User: The target is the RCK C-terminal domain of the uncharacterized transporter BT_1229 from Bacteroides thetaiotaomicron.

Target sequence: EDLEIKEKDDANKTFIAAFQVHNPAIFNKSIKDIAQMSYPKFVISRLWRDGHVSIPTSDKVLKEGDRLLVITAEKNVLALTVLFGE

Starting nanobody, numbered sequentially along the chain: EVQLVESGGGLVQPGGSLRLSCAASGRTSFFFAMAWYRQAPGKGRELVAGIFVEGPTEYADSVKGRFTISRDNAKNTLYLQMNSLRPEDTAVYYCVAARRLSPADLRLREETFDYWGQGTLVTVSS

Computed backbone of the complex, before any changes:
């Protein structure tokens, strides 16, 4: 059988990744609505806006420039980079 | 694209001080962790100090009490205040940044960092 590749194991790992909201398609949408648009699973654990940090609820509306810490599988980081715009 | 540009290196006498700066540029400069690595002539790279976006800092034992890492998120700038410099601190200092980190391994290893600056030379000599 094929050799297992360490890169494949790493790709399934859970990561905390930093994103900044630059994709106009998600401006002024709630986290709940954005999650329904995306098939990669994610959890936003922190939101920075105007010098303040919070733990957002699913009803929180995202704005351009928001800085996010997101929990997701490593394999999803590229797709989420596209979703958030950076 | 992200670019990291270090400044503040130079020649300084033992016991002296330097402050290194690292300007992060690009459309997004929001990172989970940033750090300073250094490489002395003929040696490997080593972590000097790191800072996580939520605030915690780490220091190599050799620099604790002498160096202070800090970050100005508004200016997207990382700093390293180096006091009581010693000849063994002579090295090229690199600003490094990571967009992501595995929670199972919260170490600031060399391979963790996605972005590396070009480096700034610090020489501590009489």
């Amino acid at each position: 059988e094929d050799l297992e590749i360490k890169e494949k194991d790493d790709a399934n790992k859970t990561f905390i990744a930093a994103f900044q909201v630059h994709n106009p398609a998600i401006f002024n949408k709630s986290i709940k609505d954005i999650a329904q648009m995306s098939y990669p699973k994610f959890v936003i654990s922190r939101l920075w806006r105007d010098g303040h940090v919070s733990i957002p609820t699913s009803d929180k509306v995202l704005k351009e420039g928001d800085r996010l810490l997101v929990i997701t599988a490593e394999k999803n980081v590229l797709a989420l980079t596209v979703l958030f715009g950076e | 694209e992200v670019q990291l540009v270090e400044s503040g290196g130079g020649l300084v006498q033992p016991g002296g001080s330097l402050r290194l700066s690292c300007a992060a540029s690009g459309r997004t400069s929001f990172f989970f962790a940033m750090a300073w690595y250094r490489q002395a002539p003929g040696k490997g790279r080593e972590l000097v100090a790191g800072i996580f976006v939520e605030g915690p800092t780490e220091y190599a034992d050799s620099v604790k009490g002498r160096f202070t890492i800090s970050r100005d998120n508004a200016k997207n700038t990382l700093y390293l205040q180096m006091n009581s410099l010693r000849p063994e601190d002579t090295a090229v200092y690199y600003c490094v940044a990571a967009r992501r980190l595995s929670p199972a391994d919260l170490r600031l290893r060399e391979e963790t960092f996605d972005y590396w600056g070009q480096g700034t030379l610090v020489t501590v000599s009489s």

Model: Every structure and effect on binding here is computed from a model of the complex, not measured.

User: True or false: with tryptophan in place of Phe30, the nanobody is predicted to bind less tightly.

Model: False; predicted binding is roughly equal, so the start remains the incumbent. Either ring at this CDR1 position rests against target Ala18, Trp48 and Arg67. Tryptophan adds target Phe19 and trades packing on Leu68 for a hydrogen bond to its backbone, without net benefit.

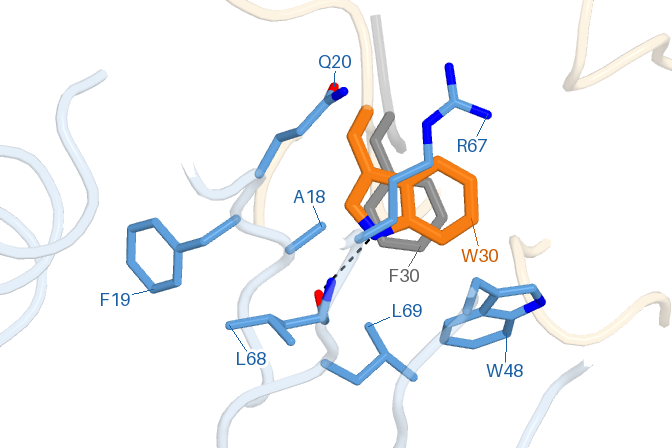
Tryptophan (orange) in place of Phe30 (gray), with target residues including Ala18, Trp48 and Leu68 in blue. Throughout, dashed lines are the polar contacts of just the one model drawn; the text counts only contacts that most of the models share.

User: Does it bind better with methionine in place of Leu101?

Model: Yes, far better in the prediction, and this design becomes the incumbent. Both residues pair the CDR3 backbone with that of target Ile16. Flexible, unbranched methionine may fit more easily, but the contacts don't explain the gain.

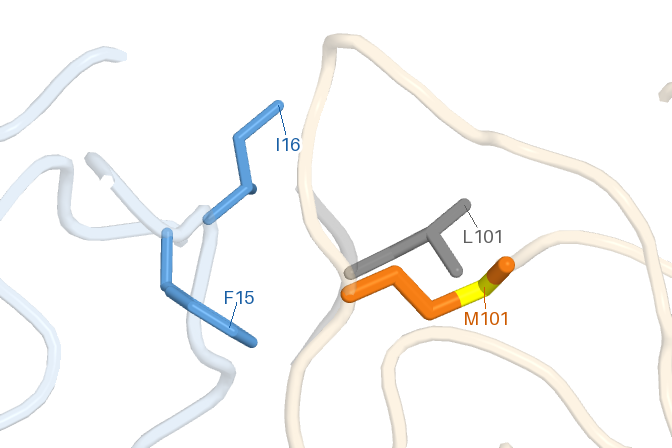
Methionine in place of Leu101, with target Phe15 and Ile16.

User: Is glutamate in place of Ser29 likely to hurt the interaction?

Model: Yes, it is predicted to hurt badly, so serine stays. This CDR1 serine only grazes target Gln20 and Arg67. The variant cannot be placed reliably, so repulsion from nearby target Glu86 is only a guess.

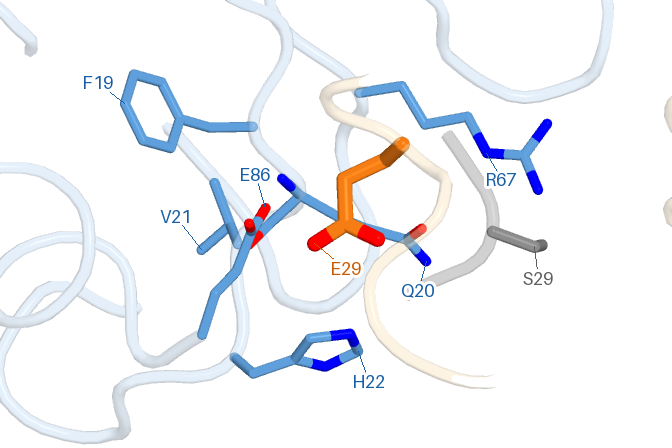
Glutamate in place of Ser29, overlaid on the earlier design's pose, with target Gln20, Arg67 and Glu86.

User: Can I order leucine in place of Pro103 without losing binding?

Model: Yes, predicted binding improves, and the change is carried forward. In CDR3, proline lies against target Thr14, Phe15 and Ile16. Leucine keeps the Thr14 and Ile16 contacts and adds a backbone hydrogen bond to Thr14. It probably helps by supplying the backbone NH that proline lacks.

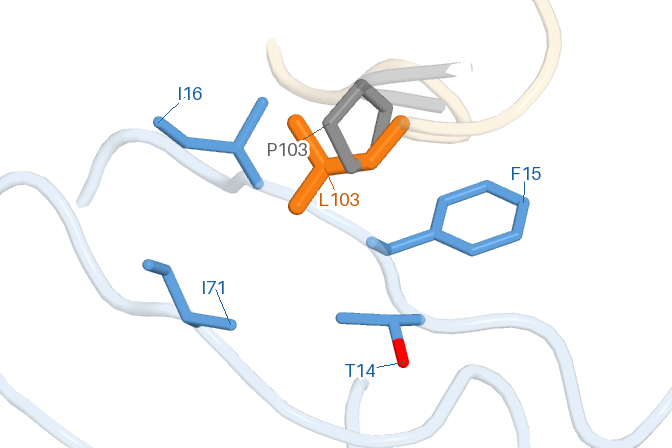
Leucine in place of Pro103, with target Thr14, Phe15 and Ile16.

User: How is binding affected by isoleucine in place of Arg99 plus histidine in place of Leu103?

Model: Negatively, the model predicts, so the incumbent stands. Both CDR3 positions keep their backbone bonds, and histidine still touches target Thr14 and Ile16. Position 99 stops packing against target Ala18, and binder Thr28 loses target Glu86. Either change could be responsible.

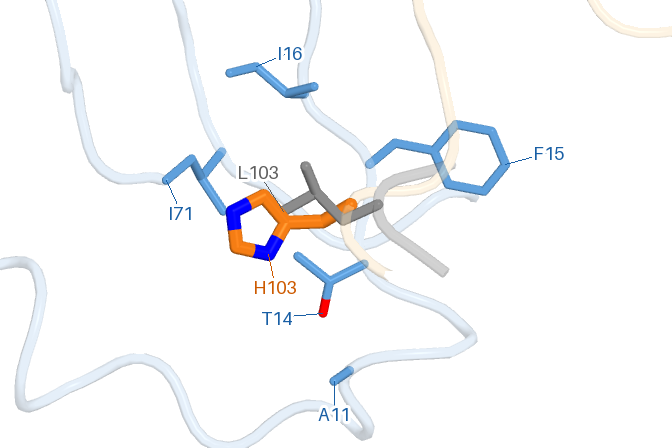
Histidine in place of Leu103, with target Thr14, Ile16 and Ile71.

User: Does aspartate in place of Thr28 cost anything?

Model: No, predicted binding holds, and the incumbent stays. In CDR1, threonine leans on target Glu86, whereas aspartate only brushes target Gln20. That threonine contact therefore seems dispensable.

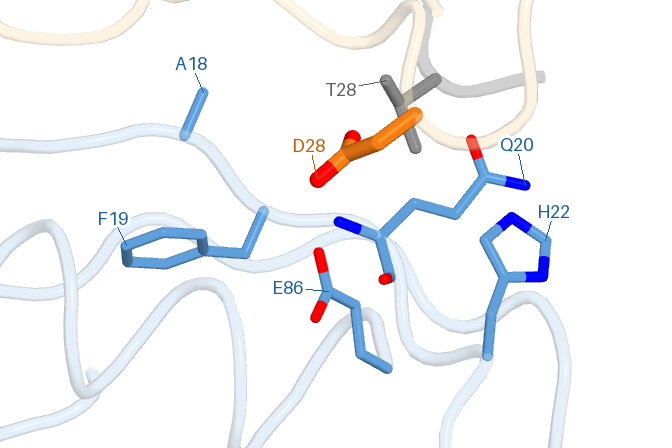
Aspartate in place of Thr28, with target Gln20 and Glu86.

User: True or false: threonine in place of Ser102 with glycine in place of Leu106 weakens binding.

Model: True, predicted binding is weaker, and neither CDR3 change is kept. Threonine retains serine's contact with target Phe15 and adds a hydrogen bond to the target's Thr14 backbone. Glycine gives up leucine's faint touch on target Ile16 and may loosen the loop, though the two effects can't be separated.

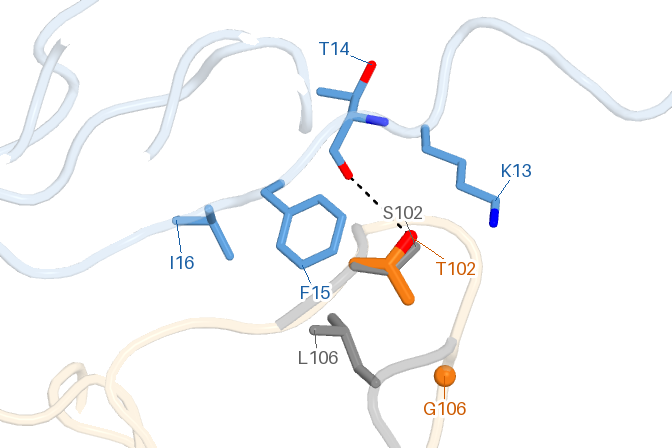
Threonine in place of Ser102 and glycine in place of Leu106, with target Thr14, Phe15 and Ile16.

User: Is binding better with glutamate in place of Ser29 and asparagine in place of Tyr115?

Model: No, it is predicted to be far worse, so both are dropped. Position 29 still skims target Gln20, and position 115 in CDR3 has no lasting target contact either way. Binder Arg100 loses target Val77. Glutamate is the likelier cause, given its earlier result alone.

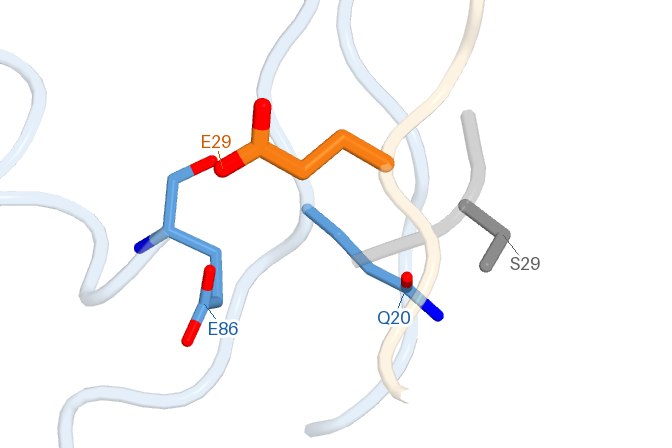
Glutamate in place of Ser29, with target Gln20 and Glu86.

User: Is tyrosine in place of Phe30 likely to hurt?

Model: Yes, a large loss is predicted, and phenylalanine stays. The ring keeps target Ala18, Arg67, Leu68 and Leu69 and gains Phe19, but leaves Trp48. Binder Val53 and Glu54 lose that tryptophan too, suggesting that the added hydroxyl disturbs the whole patch.

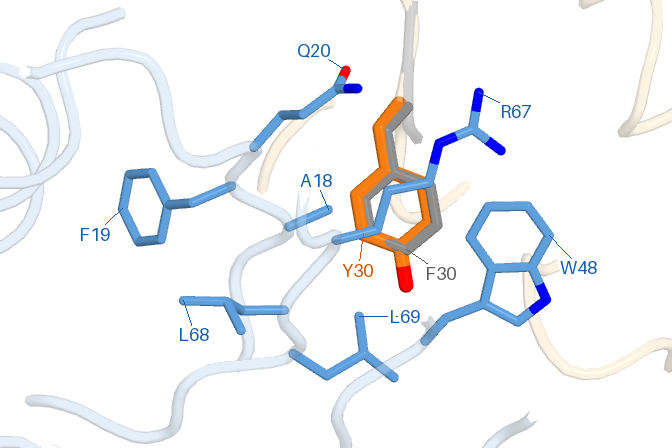
Tyrosine in place of Phe30, with target Phe19, Trp48 and Arg67.

User: Can I safely order tyrosine in place of Phe32 with leucine in place of Met101?

Model: No, binding is expected to drop, so the incumbent stands. Tyrosine in CDR1 still covers target Ile16 and Leu69, and leucine keeps the backbone bond to Ile16, but binder Glu54 loses target Trp48. Undoing the earlier methionine gain could explain the drop, leaving tyrosine's own effect unclear.

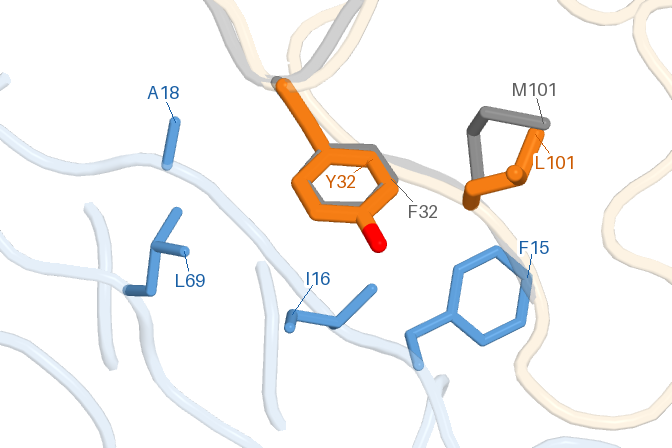
Tyrosine in place of Phe32 and leucine in place of Met101, with target Ile16 and Leu69.

User: How is binding affected by valine in place of Ala33 plus lysine in place of Arg99?

Model: Positively, by prediction, making this design the incumbent. Lysine keeps the backbone bond to target Ala18, stops packing against it, and forms a salt bridge with target Glu86. Position 33 in CDR1 makes no consistent target contact before or after. The charge pair may help, but valine could also contribute by supporting the loops.

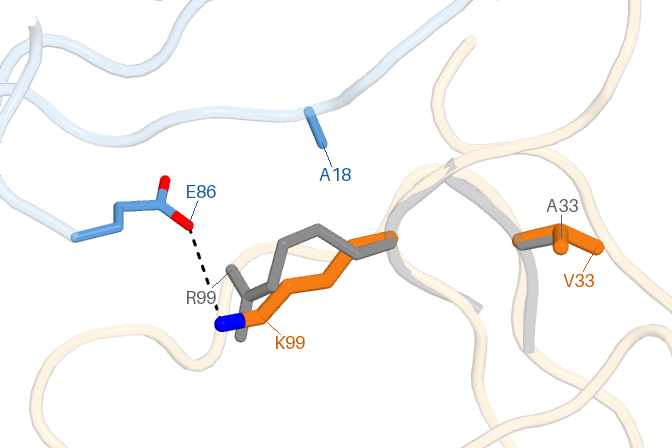
Lysine in place of Arg99 and valine in place of Ala33, with target Ala18 and Glu86.

User: Does glutamine in place of Phe32 cost anything?

Model: Yes, predicted binding falls sharply, so phenylalanine stays. Glutamine still reaches target Ile16 and Leu69, but a polar amide probably suits these greasy side chains poorly. Binder Arg27 also loses its backbone hydrogen bond with target His22.

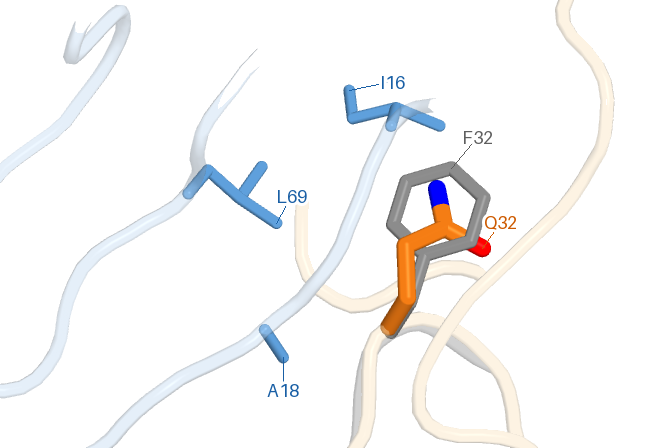
Glutamine in place of Phe32, with target Ile16 and Leu69.

User: True or false: methionine in place of Phe32 with leucine in place of Val53 weakens binding.

Model: True, modelled binding is far weaker, and neither is kept. Methionine holds target Ile16 but loses Leu69, while leucine in CDR2 meets target Trp48 and Leu69 as valine does. Binder Arg27 again loses its bond with target His22. The missing ring is a plausible cause, though leucine's extra bulk may matter.

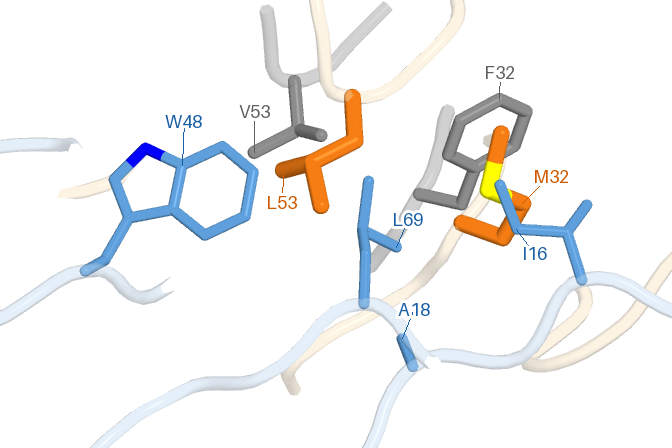
Methionine in place of Phe32 and leucine in place of Val53, with target Ile16, Trp48 and Leu69.

User: Is binding better with arginine in place of Phe30 and valine in place of Phe32?

Model: No, the prediction is far worse, and the incumbent stays. The two original rings together cover target Ile16, Ala18, Trp48 and Arg67 through Leu69. Removing both probably strips away much hydrophobic packing, but the variant's placement is too uncertain to read contacts from.

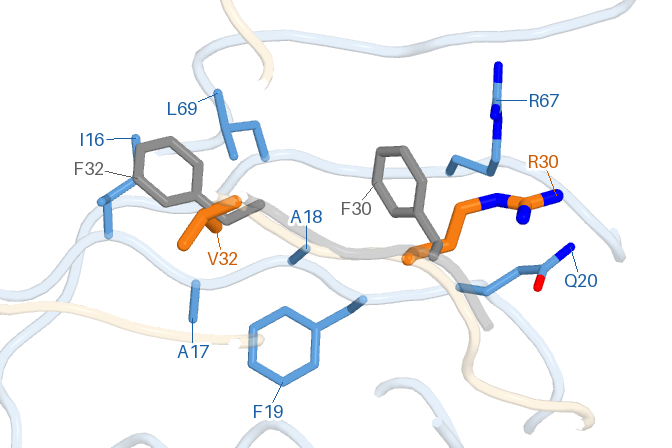
Arginine in place of Phe30 and valine in place of Phe32, with target Ile16, Arg67 and Leu69.

User: Is proline in place of Phe30 likely to hurt?

Model: Yes, severely in the prediction, so it is dropped. No dependable bound arrangement emerges. Proline presumably cannot span target Ala18, Trp48, Arg67 and Leu68 as phenylalanine does, and it may distort CDR1.

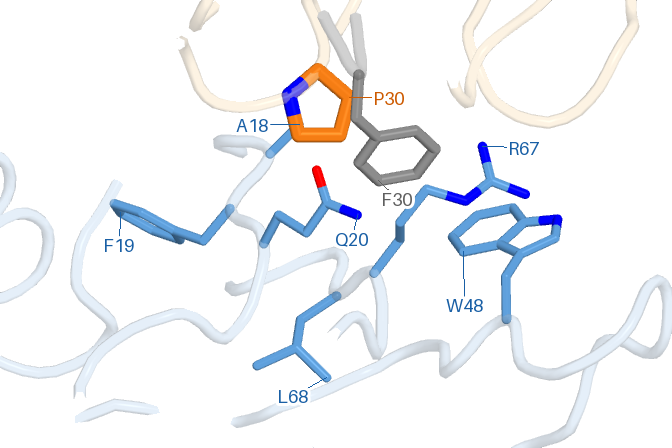
Proline in place of Phe30, with target Ala18, Trp48, Arg67 and Leu68.

User: Can I order methionine in place of Phe31 with phenylalanine in place of Met101 without losing binding?

Model: No, predicted binding drops, and the incumbent stands. Position 31 in CDR1 still only grazes target Ala18, and position 101 keeps its backbone bond to target Ile16. Binder Phe30 shifts from target Leu68 to Leu69, and binder Leu103 gains target Phe15. These small shifts don't explain the loss.

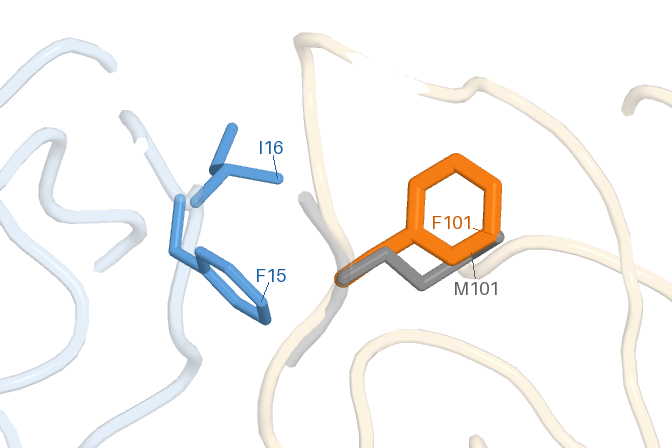
Phenylalanine in place of Met101, with target Phe15 and Ile16.

User: Which design ranks best overall?

Model: The nanobody carrying Val33, Lys99, Met101 and Leu103. It is predicted to bind far better than the start, with a confidently modelled interface.

Its sequence: EVQLVESGGGLVQPGGSLRLSCAASGRTSFFFVMAWYRQAPGKGRELVAGIFVEGPTEYADSVKGRFTISRDNAKNTLYLQMNSLRPEDTAVYYCVAAKRMSLADLRLREETFDYWGQGTLVTVSS

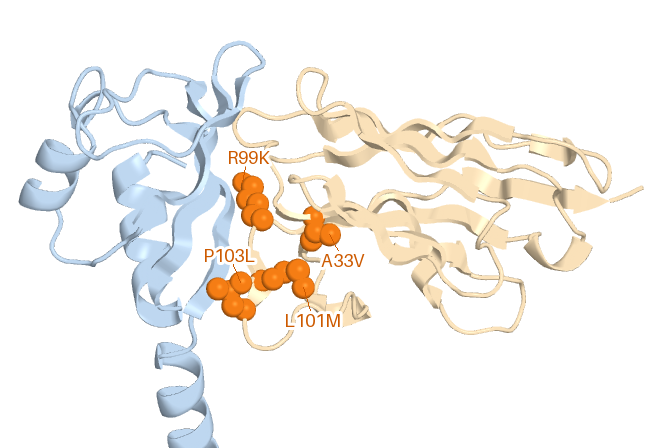
The whole complex, with the target pale blue, the binder pale orange and side chains that differ from the start as orange spheres.

User: What does this target want from a binder?

Model: The predictions favor a CDR3 that pairs backbones with target Ala18, Ile16 and Thr14 through binder positions 99, 101 and 103. They prefer methionine to leucine at 101 and leucine to proline at 103. Lys99, reaching target Glu86, does well in combination with binder Val33.

They also favor hydrophobic rings in CDR1: phenylalanine or tryptophan at 30 against target Trp48 and Arg67, and phenylalanine at 32 over target Ile16 and Leu69. Binder Val53 and Glu54 complete that patch, the latter forming a salt bridge with target Arg46. Binder position 28 tolerates aspartate.

The predictions argue against glutamate at binder position 29, tyrosine or proline at 30, glutamine at 32, and removing both rings together.